Q: The target is a transglycosylase SLT domain-containing protein from Enterobacteriaceae, possibly just one domain: YVVEPSLILAIMQIESSFNPYAVSSSDALGLMQIMPATAGRDVFRMQGKSGQPSRSYLFDPANNIDVGTAYISKLQN

The starting design is an 87-residue minibinder: GYKIIRITRAFTAPDGDDDDDDDYEIIIEIEIPDDDDDDSLVTLRLKVTNLTKGVVSHSKEINNVKLSEVNAQLRNALSTILKKIFQ

Structure prediction before any mutation:
């Protein structure tokens, strides 16, 4: 993904305050506050995966950052 | 010579022994050689300081990273560090 590191870190600061286990009232999950059924499903489709990411998948910081970065990259292109 | 991109962010996290959250600072440096080679290898440094206790809680240096691999290496290093801080 071609998203600048400073942008990714700024989003984590704003969305979760770097807490990988953050949960919003709208079921946004983890570091980049990914909603499994919307952004999560969109990214899985882009990656050739079926369905949507599980909660445990999105609470893993590496997976969360990967999904969030992919989603931002899609929006910038 | 080298160019350094430095990113600083602050956050709070629980400390297991204290009732109050601790203040943390994460500093990320990306050291890029000043040359015309698109295959340049960079150095990534991550340092997390517990500002409340006045100590470096985590420090990592990753050498010889391809520029195209910077985000993946940052993601993996952040994952390791943040799991430890919030666990």
């Amino acid at each position: 993904y071609v998203v600048e590191p400073s942008l990714i870190l700024a989003i984590m600061q704003i969305e979760s305050s770097f807490n990988p286990y953050a949960v919003s009232s709208s079921d946004a999950l983890g570091l980049m506050q990914i909603m499994p059924a919307t952004a999560g499903r969109d990214v899985f489709r882009m990656q050739g995966k079926s369905g949507q990411p599980s909660r445990s998948y999105l609470f893993d910081p590496a997976n969360n950052i990967d999904v969030g970065t992919a989603y931002i990259s899609k929006l910038q292109n | 010579g080298y160019k350094i991109i430095r990113i600083t962010r602050a956050f709070t996290a629980p400390d297991g022994d204290d009732d109050d959250d601790d203040d943390y600072e994460i500093i990320i440096e990306i050291e890029i050689p000043d040359d015309d080679d698109d295959d340049s290898l960079v150095t990534l440094r991550l340092k997390v300081t517990n500002l409340t206790k006045g100590v470096v809680s985590h420090s990592k240096e990753i050498n010889n990273v391809k520029l195209s691999e910077v985000n993946a290496q940052l993601r993996n290093a952040l994952s390791t560090i943040l799991k430890k801080i919030f666990q």

Where do they meet?

A: The binder's first two strands lie against target P5, S6, L9, Q13 and F18. Its helix runs from target V3, past D66, A62 and P61, to the loop spanning F18 to Y21. Every binding verdict here is a prediction, and the structures too are computed rather than measured.

Q: Does K83L+F86W outperform the starting design?

A: Yes, it is predicted to, and it becomes the incumbent, the design that further changes build on. Near the helix's end, L83 gives up a salt bridge to target D60 but still touches P61. W86 keeps the contacts with target F18 to Y21 and adds a hydrogen bond to the F18 backbone, which phenylalanine's ring cannot donate. Binder L78 also gains target L9. Neither change can take sole credit.

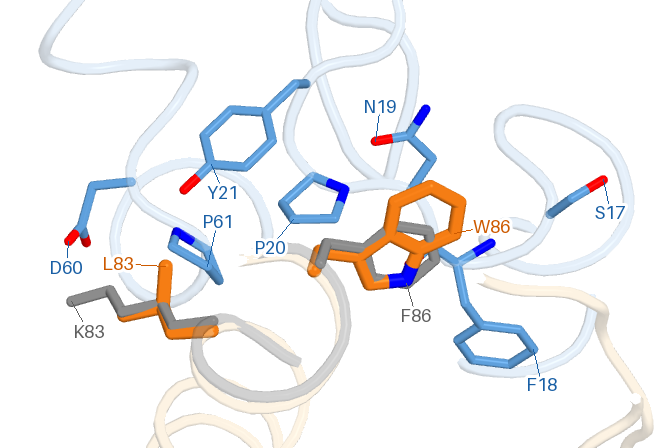
F86W and K83L near target F18, P20, D60 and P61, with old side chains gray, new ones orange and target residues blue. The close-ups each come from a single predicted structure, whose polar contacts are dashed; the description keeps to bonds found in a majority of the models.

Q: Would N71L be a stronger or weaker candidate?

A: Weaker, by prediction. This helix asparagine hydrogen-bonds to the backbone of target V3; leucine cannot, and rests against P5 instead. Binder L74 and L78 lose their contacts and S79 its hydrogen bond, suggesting that N71 helps seat the helix.

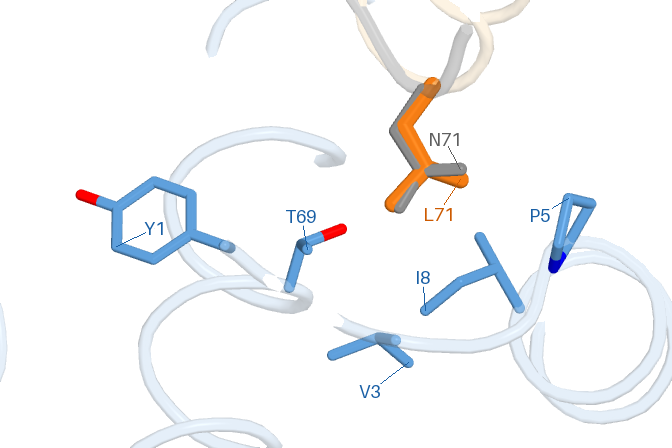
N71L near target V3 and P5.

Q: Is L82Y+L83F a better binder than the incumbent?

A: No, it is predicted to be far poorer, with no reliable placement on the target. In the incumbent, L82 meets target F18 and L31, while L83 meets P61. Aromatic rings may be too bulky here, though either change could be responsible.

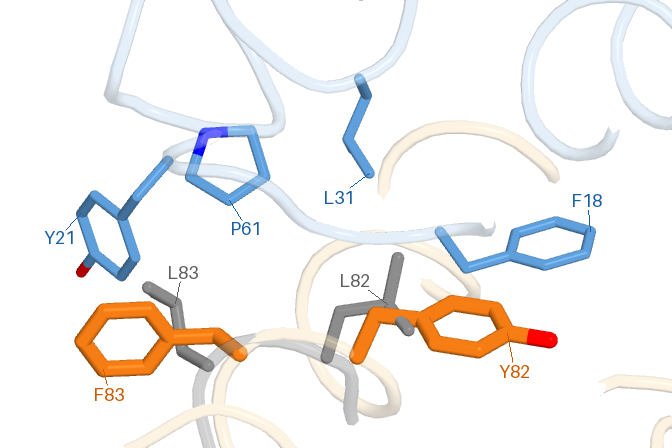
L82Y and L83F near target F18, L31 and P61.

Q: What does S79F do to target engagement?

A: Much weaker engagement is expected. The small helix serine sits against target P61 and A62, hydrogen-bonding to the A62 backbone. Phenylalanine probably does not fit, but the mutant has no dependable bound structure to confirm that.

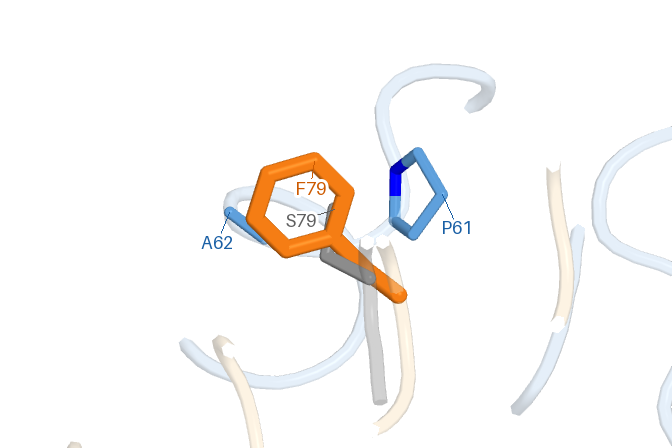
S79F near target P61 and A62.

Q: Would you expect V70I+L74A to destabilise the complex?

A: Yes, substantially, in the prediction. Helix position 70 goes from grazing target P5 to touching Y1, while A74 still meets P5 with less hydrophobic surface. Binder I30 shifts from target P5 to V2, and N71 loses its hydrogen bond. The pair appears to unsettle the fit around the target's N-terminal end.

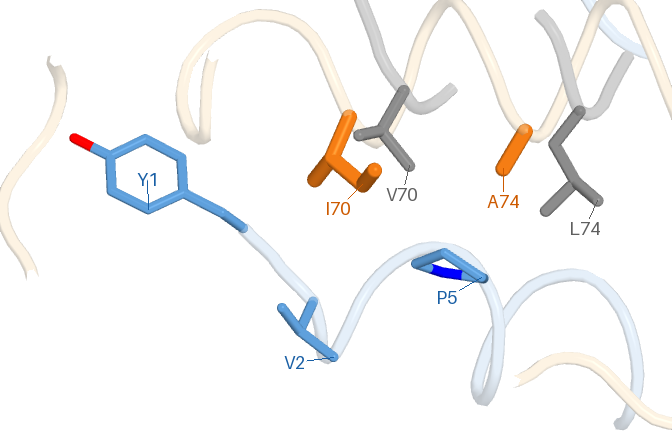
V70I and L74A near target Y1, V2 and P5.

Q: Does I7Q+W86L outperform the incumbent?

A: No, it is predicted to underperform badly, and its placement is uncertain. I7, on the first strand, lies against target P5, S6 and L9, a largely nonpolar patch that may suit glutamine poorly. Leucine at binder position 86 lacks the ring that covers the target loop and bonds to F18. Either loss could matter.

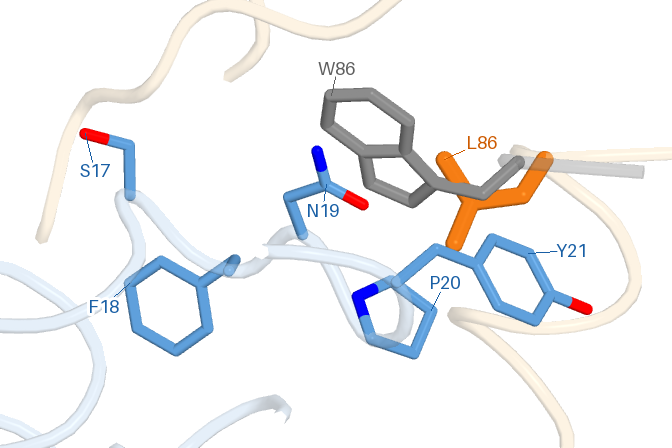
W86L, laid onto the incumbent's pose, near target F18, N19 and P20.

Q: Is L74K a stronger or weaker candidate?

A: Far weaker, the prediction suggests, and no convincing complex emerges. L74 rests on target P5, whose nonpolar ring offers nothing to compensate for burying a lysine's charge. That is a plausible cause.

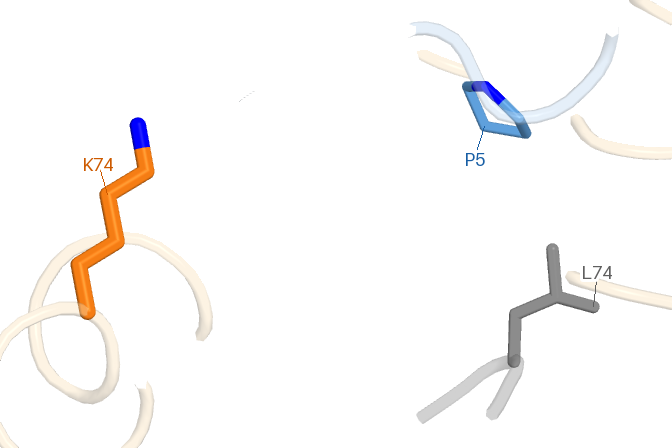
L74K, laid onto the incumbent's pose, near target P5.

Q: Is R9M+L74W a better binder?

A: No, it is modelled as poorer. On the first strand, M9 keeps touching target A10, Q13 and F18 and adds L9, but loses arginine's hydrogen bonds to S6 and Q13. W74 reaches beyond target P5 to I8, L9 and M12. Meanwhile, binder I30 loses target P5, N71 its hydrogen bond, and R75 its contact with A62. The added bulk may displace its neighbours.

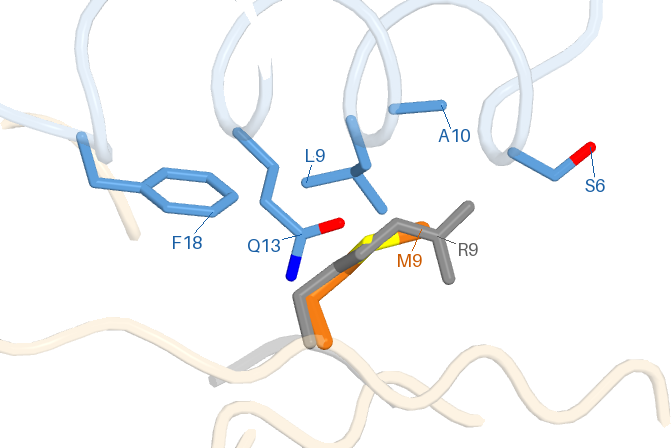
R9M near target S6, L9, Q13 and F18.

Q: What is the consequence of R9K+F11I for engagement?

A: Engagement is predicted to weaken greatly. K9 still touches target Q13 and F18 but makes neither of arginine's hydrogen bonds. Along the same strand, I11 still meets F18, though without an aromatic ring. Binder I7 and L74 both leave target P5, so the cost may be spread across the interface.

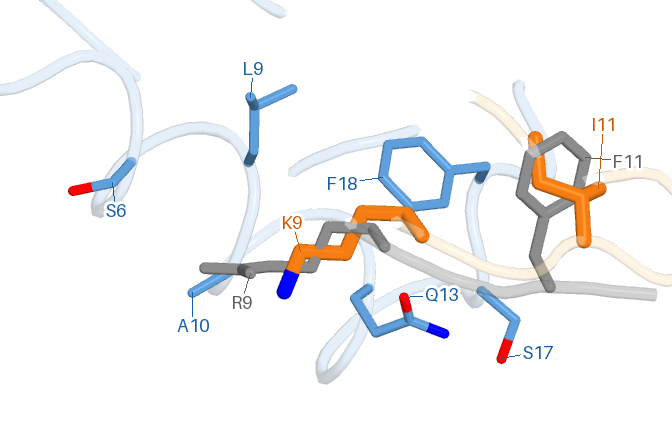
R9K and F11I near target S6, Q13 and F18.

Q: Would L67V destabilise the complex?

A: No, the complex is predicted to be stabilised, and this mutant becomes the incumbent. Neither residue at this helix position makes steady contact with the target, and binder R9 loses its hydrogen bond to target S6. The contacts do not explain the gain.

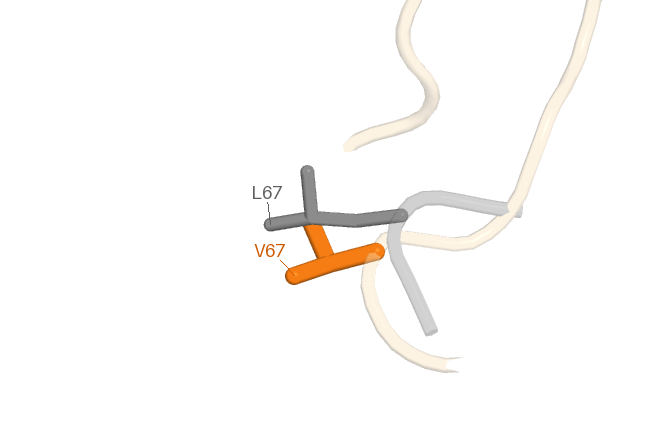
L67V, with no target residue close enough to be drawn.

Q: Does I7N+I26L outperform this incumbent?

A: No, its predicted binding falls far short. N7 keeps target S6 and L9 but loses P5, as does binder I30. On the second strand, L26 rests on target F18, which isoleucine only brushed. A polar residue at binder position 7 is again a suspect, though it is not tested alone.

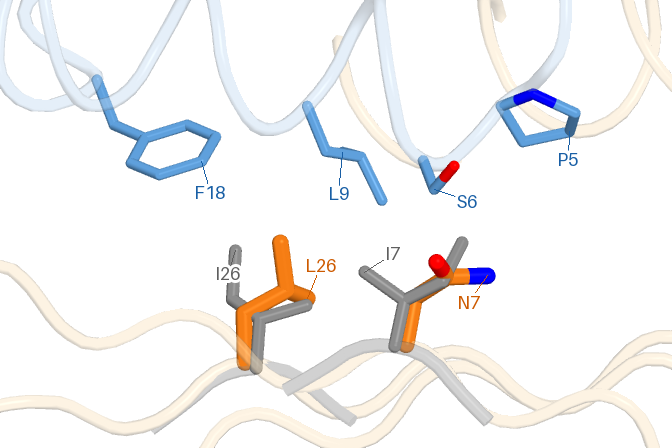
I7N and I26L near target P5, S6, L9 and F18.

Q: Would R9N+I30M be stronger or weaker?

A: Weaker, as modelled. The shorter N9 retains target Q13 and F18 but no longer reaches target A10. On the second strand, M30 touches target P5 as isoleucine did. These small differences do not clearly explain the decline.

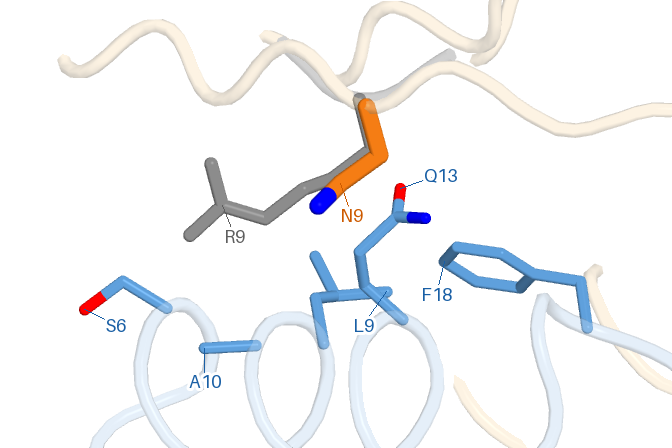
R9N near target A10, Q13 and F18.

Q: Is L78D+W86Q a better binder?

A: No, it is predicted to be much poorer, and cannot be placed with confidence. Aspartate puts a charge where the helix's L78 met hydrophobic target L9, while glutamine removes the broad ring lying against target F18, N19 and P20. Both could plausibly hurt.

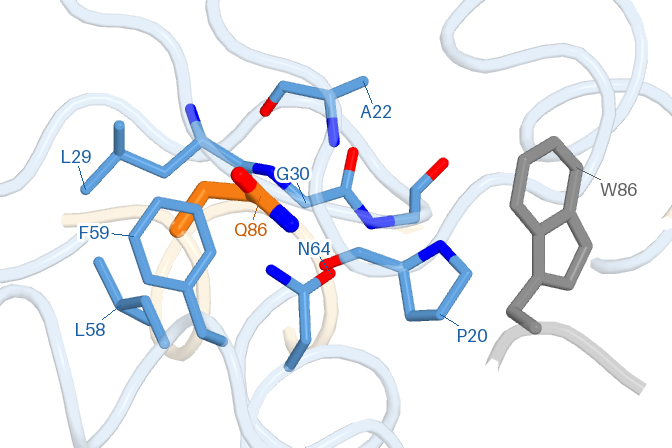
W86Q, laid onto the incumbent's pose, near target P20, L31 and F59.

Q: How does R9A+S79A affect engagement?

A: Stronger engagement is predicted, so both changes pass into the incumbent. A9 gives up target A10 and Q13, keeping only F18. A79 loses serine's hydrogen bond but stays against target P61 and A62, and binder N71 gains packing against target V2 and V3. Alanine favours helices, and small side chains may let the surfaces settle together, but the two contributions cannot be separated.

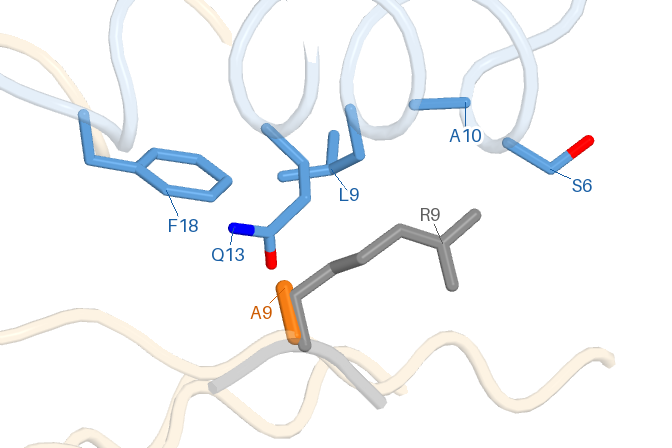
R9A near target A10, Q13 and F18.

Q: Would you expect A9H+L82Y to destabilise the complex?

A: Yes, severely; the prediction finds no trustworthy binding arrangement. Binder A9 and L82 both touch target F18, and both replacements are larger and more polar. L82Y is shared with an earlier failing mutant, which casts suspicion on tyrosine without isolating it.

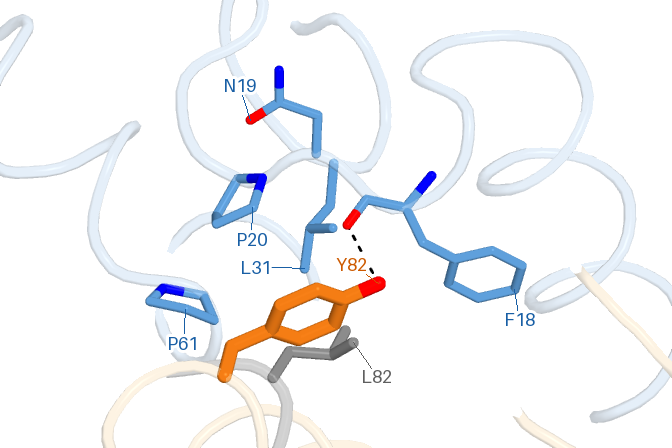
L82Y near target F18, L31 and P61.

Q: Does D38P+N71I outperform the incumbent?

A: No, it is computed to underperform by a wide margin. Binder loop position 38 has no steady target contact before or after, though proline could affect the fold. I71 trades target V2 and V3, including the backbone hydrogen bond, for P5. The resemblance to N71L suggests that this bond matters.

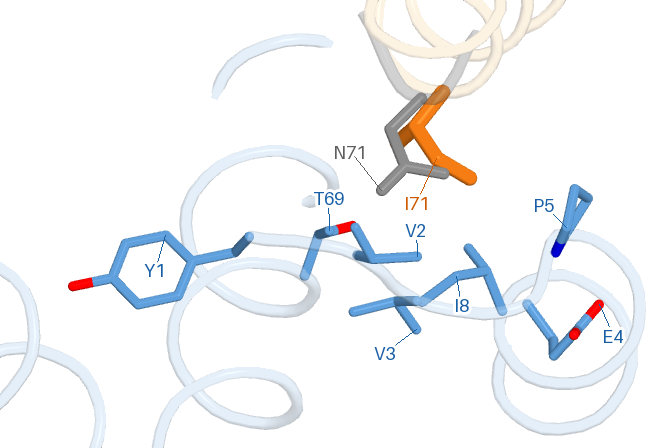
N71I near target V2, V3 and P5.

Q: Is W86H a stronger or weaker candidate?

A: Much weaker, according to the prediction. Histidine touches target P20 and Y21, losing F18, N19 and the backbone hydrogen bond. Binder N71 also loses its packing against target V2 and V3. The smaller ring apparently cannot cover the loop and bond to it as tryptophan does.

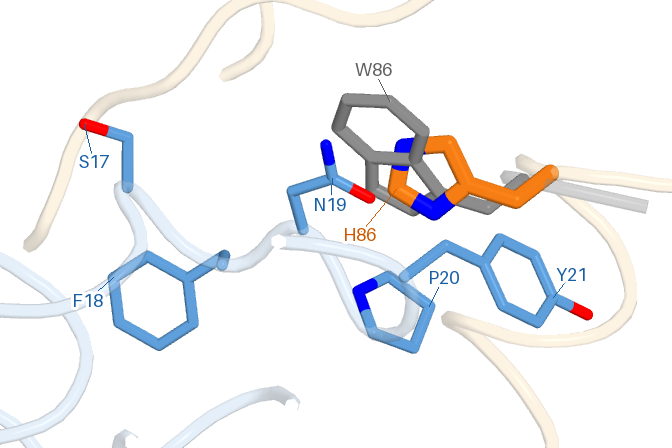
W86H near target F18, N19, P20 and Y21.

Q: Which design comes out best overall?

A: The one carrying R9A+L67V+S79A+K83L+F86W, with a confidently modelled interface and far better predicted binding than the start: GYKIIRITAAFTAPDGDDDDDDDYEIIIEIEIPDDDDDDSLVTLRLKVTNLTKGVVSHSKEINNVKVSEVNAQLRNALATILLKIWQ

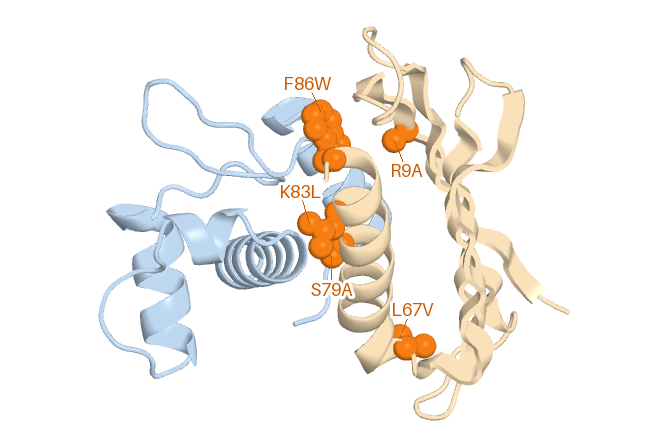
The final complex, with the target pale blue, the binder pale orange and side chains that differ from the start as orange spheres.

Q: What does this target want from a binder?

A: The predictions favour hydrophobic packing supported by hydrogen bonds to the target's backbone. Binder I7, I28, I30, L74 and L78 cover target P5 and L9, while F11, I26 and L82 gather around target F18. Single changes give the clearest evidence, supporting asparagine at binder position 71, leucine at 74, a small residue at 79 and tryptophan at 86. Valine at 67 also helps, for no visible reason.

Binder A9 and L83 are favoured only as parts of pairs. The salt bridge from binder R75 to target D66 and the backbone bond from binder A10 to target Q13 persist, but are untested.

The predictions argue against aliphatic replacements at 71, lysine at 74, bulk at 79 and shrinking the tryptophan at 86. Less directly, they discourage polar or charged residues at 7 and 78, and tyrosine at 82.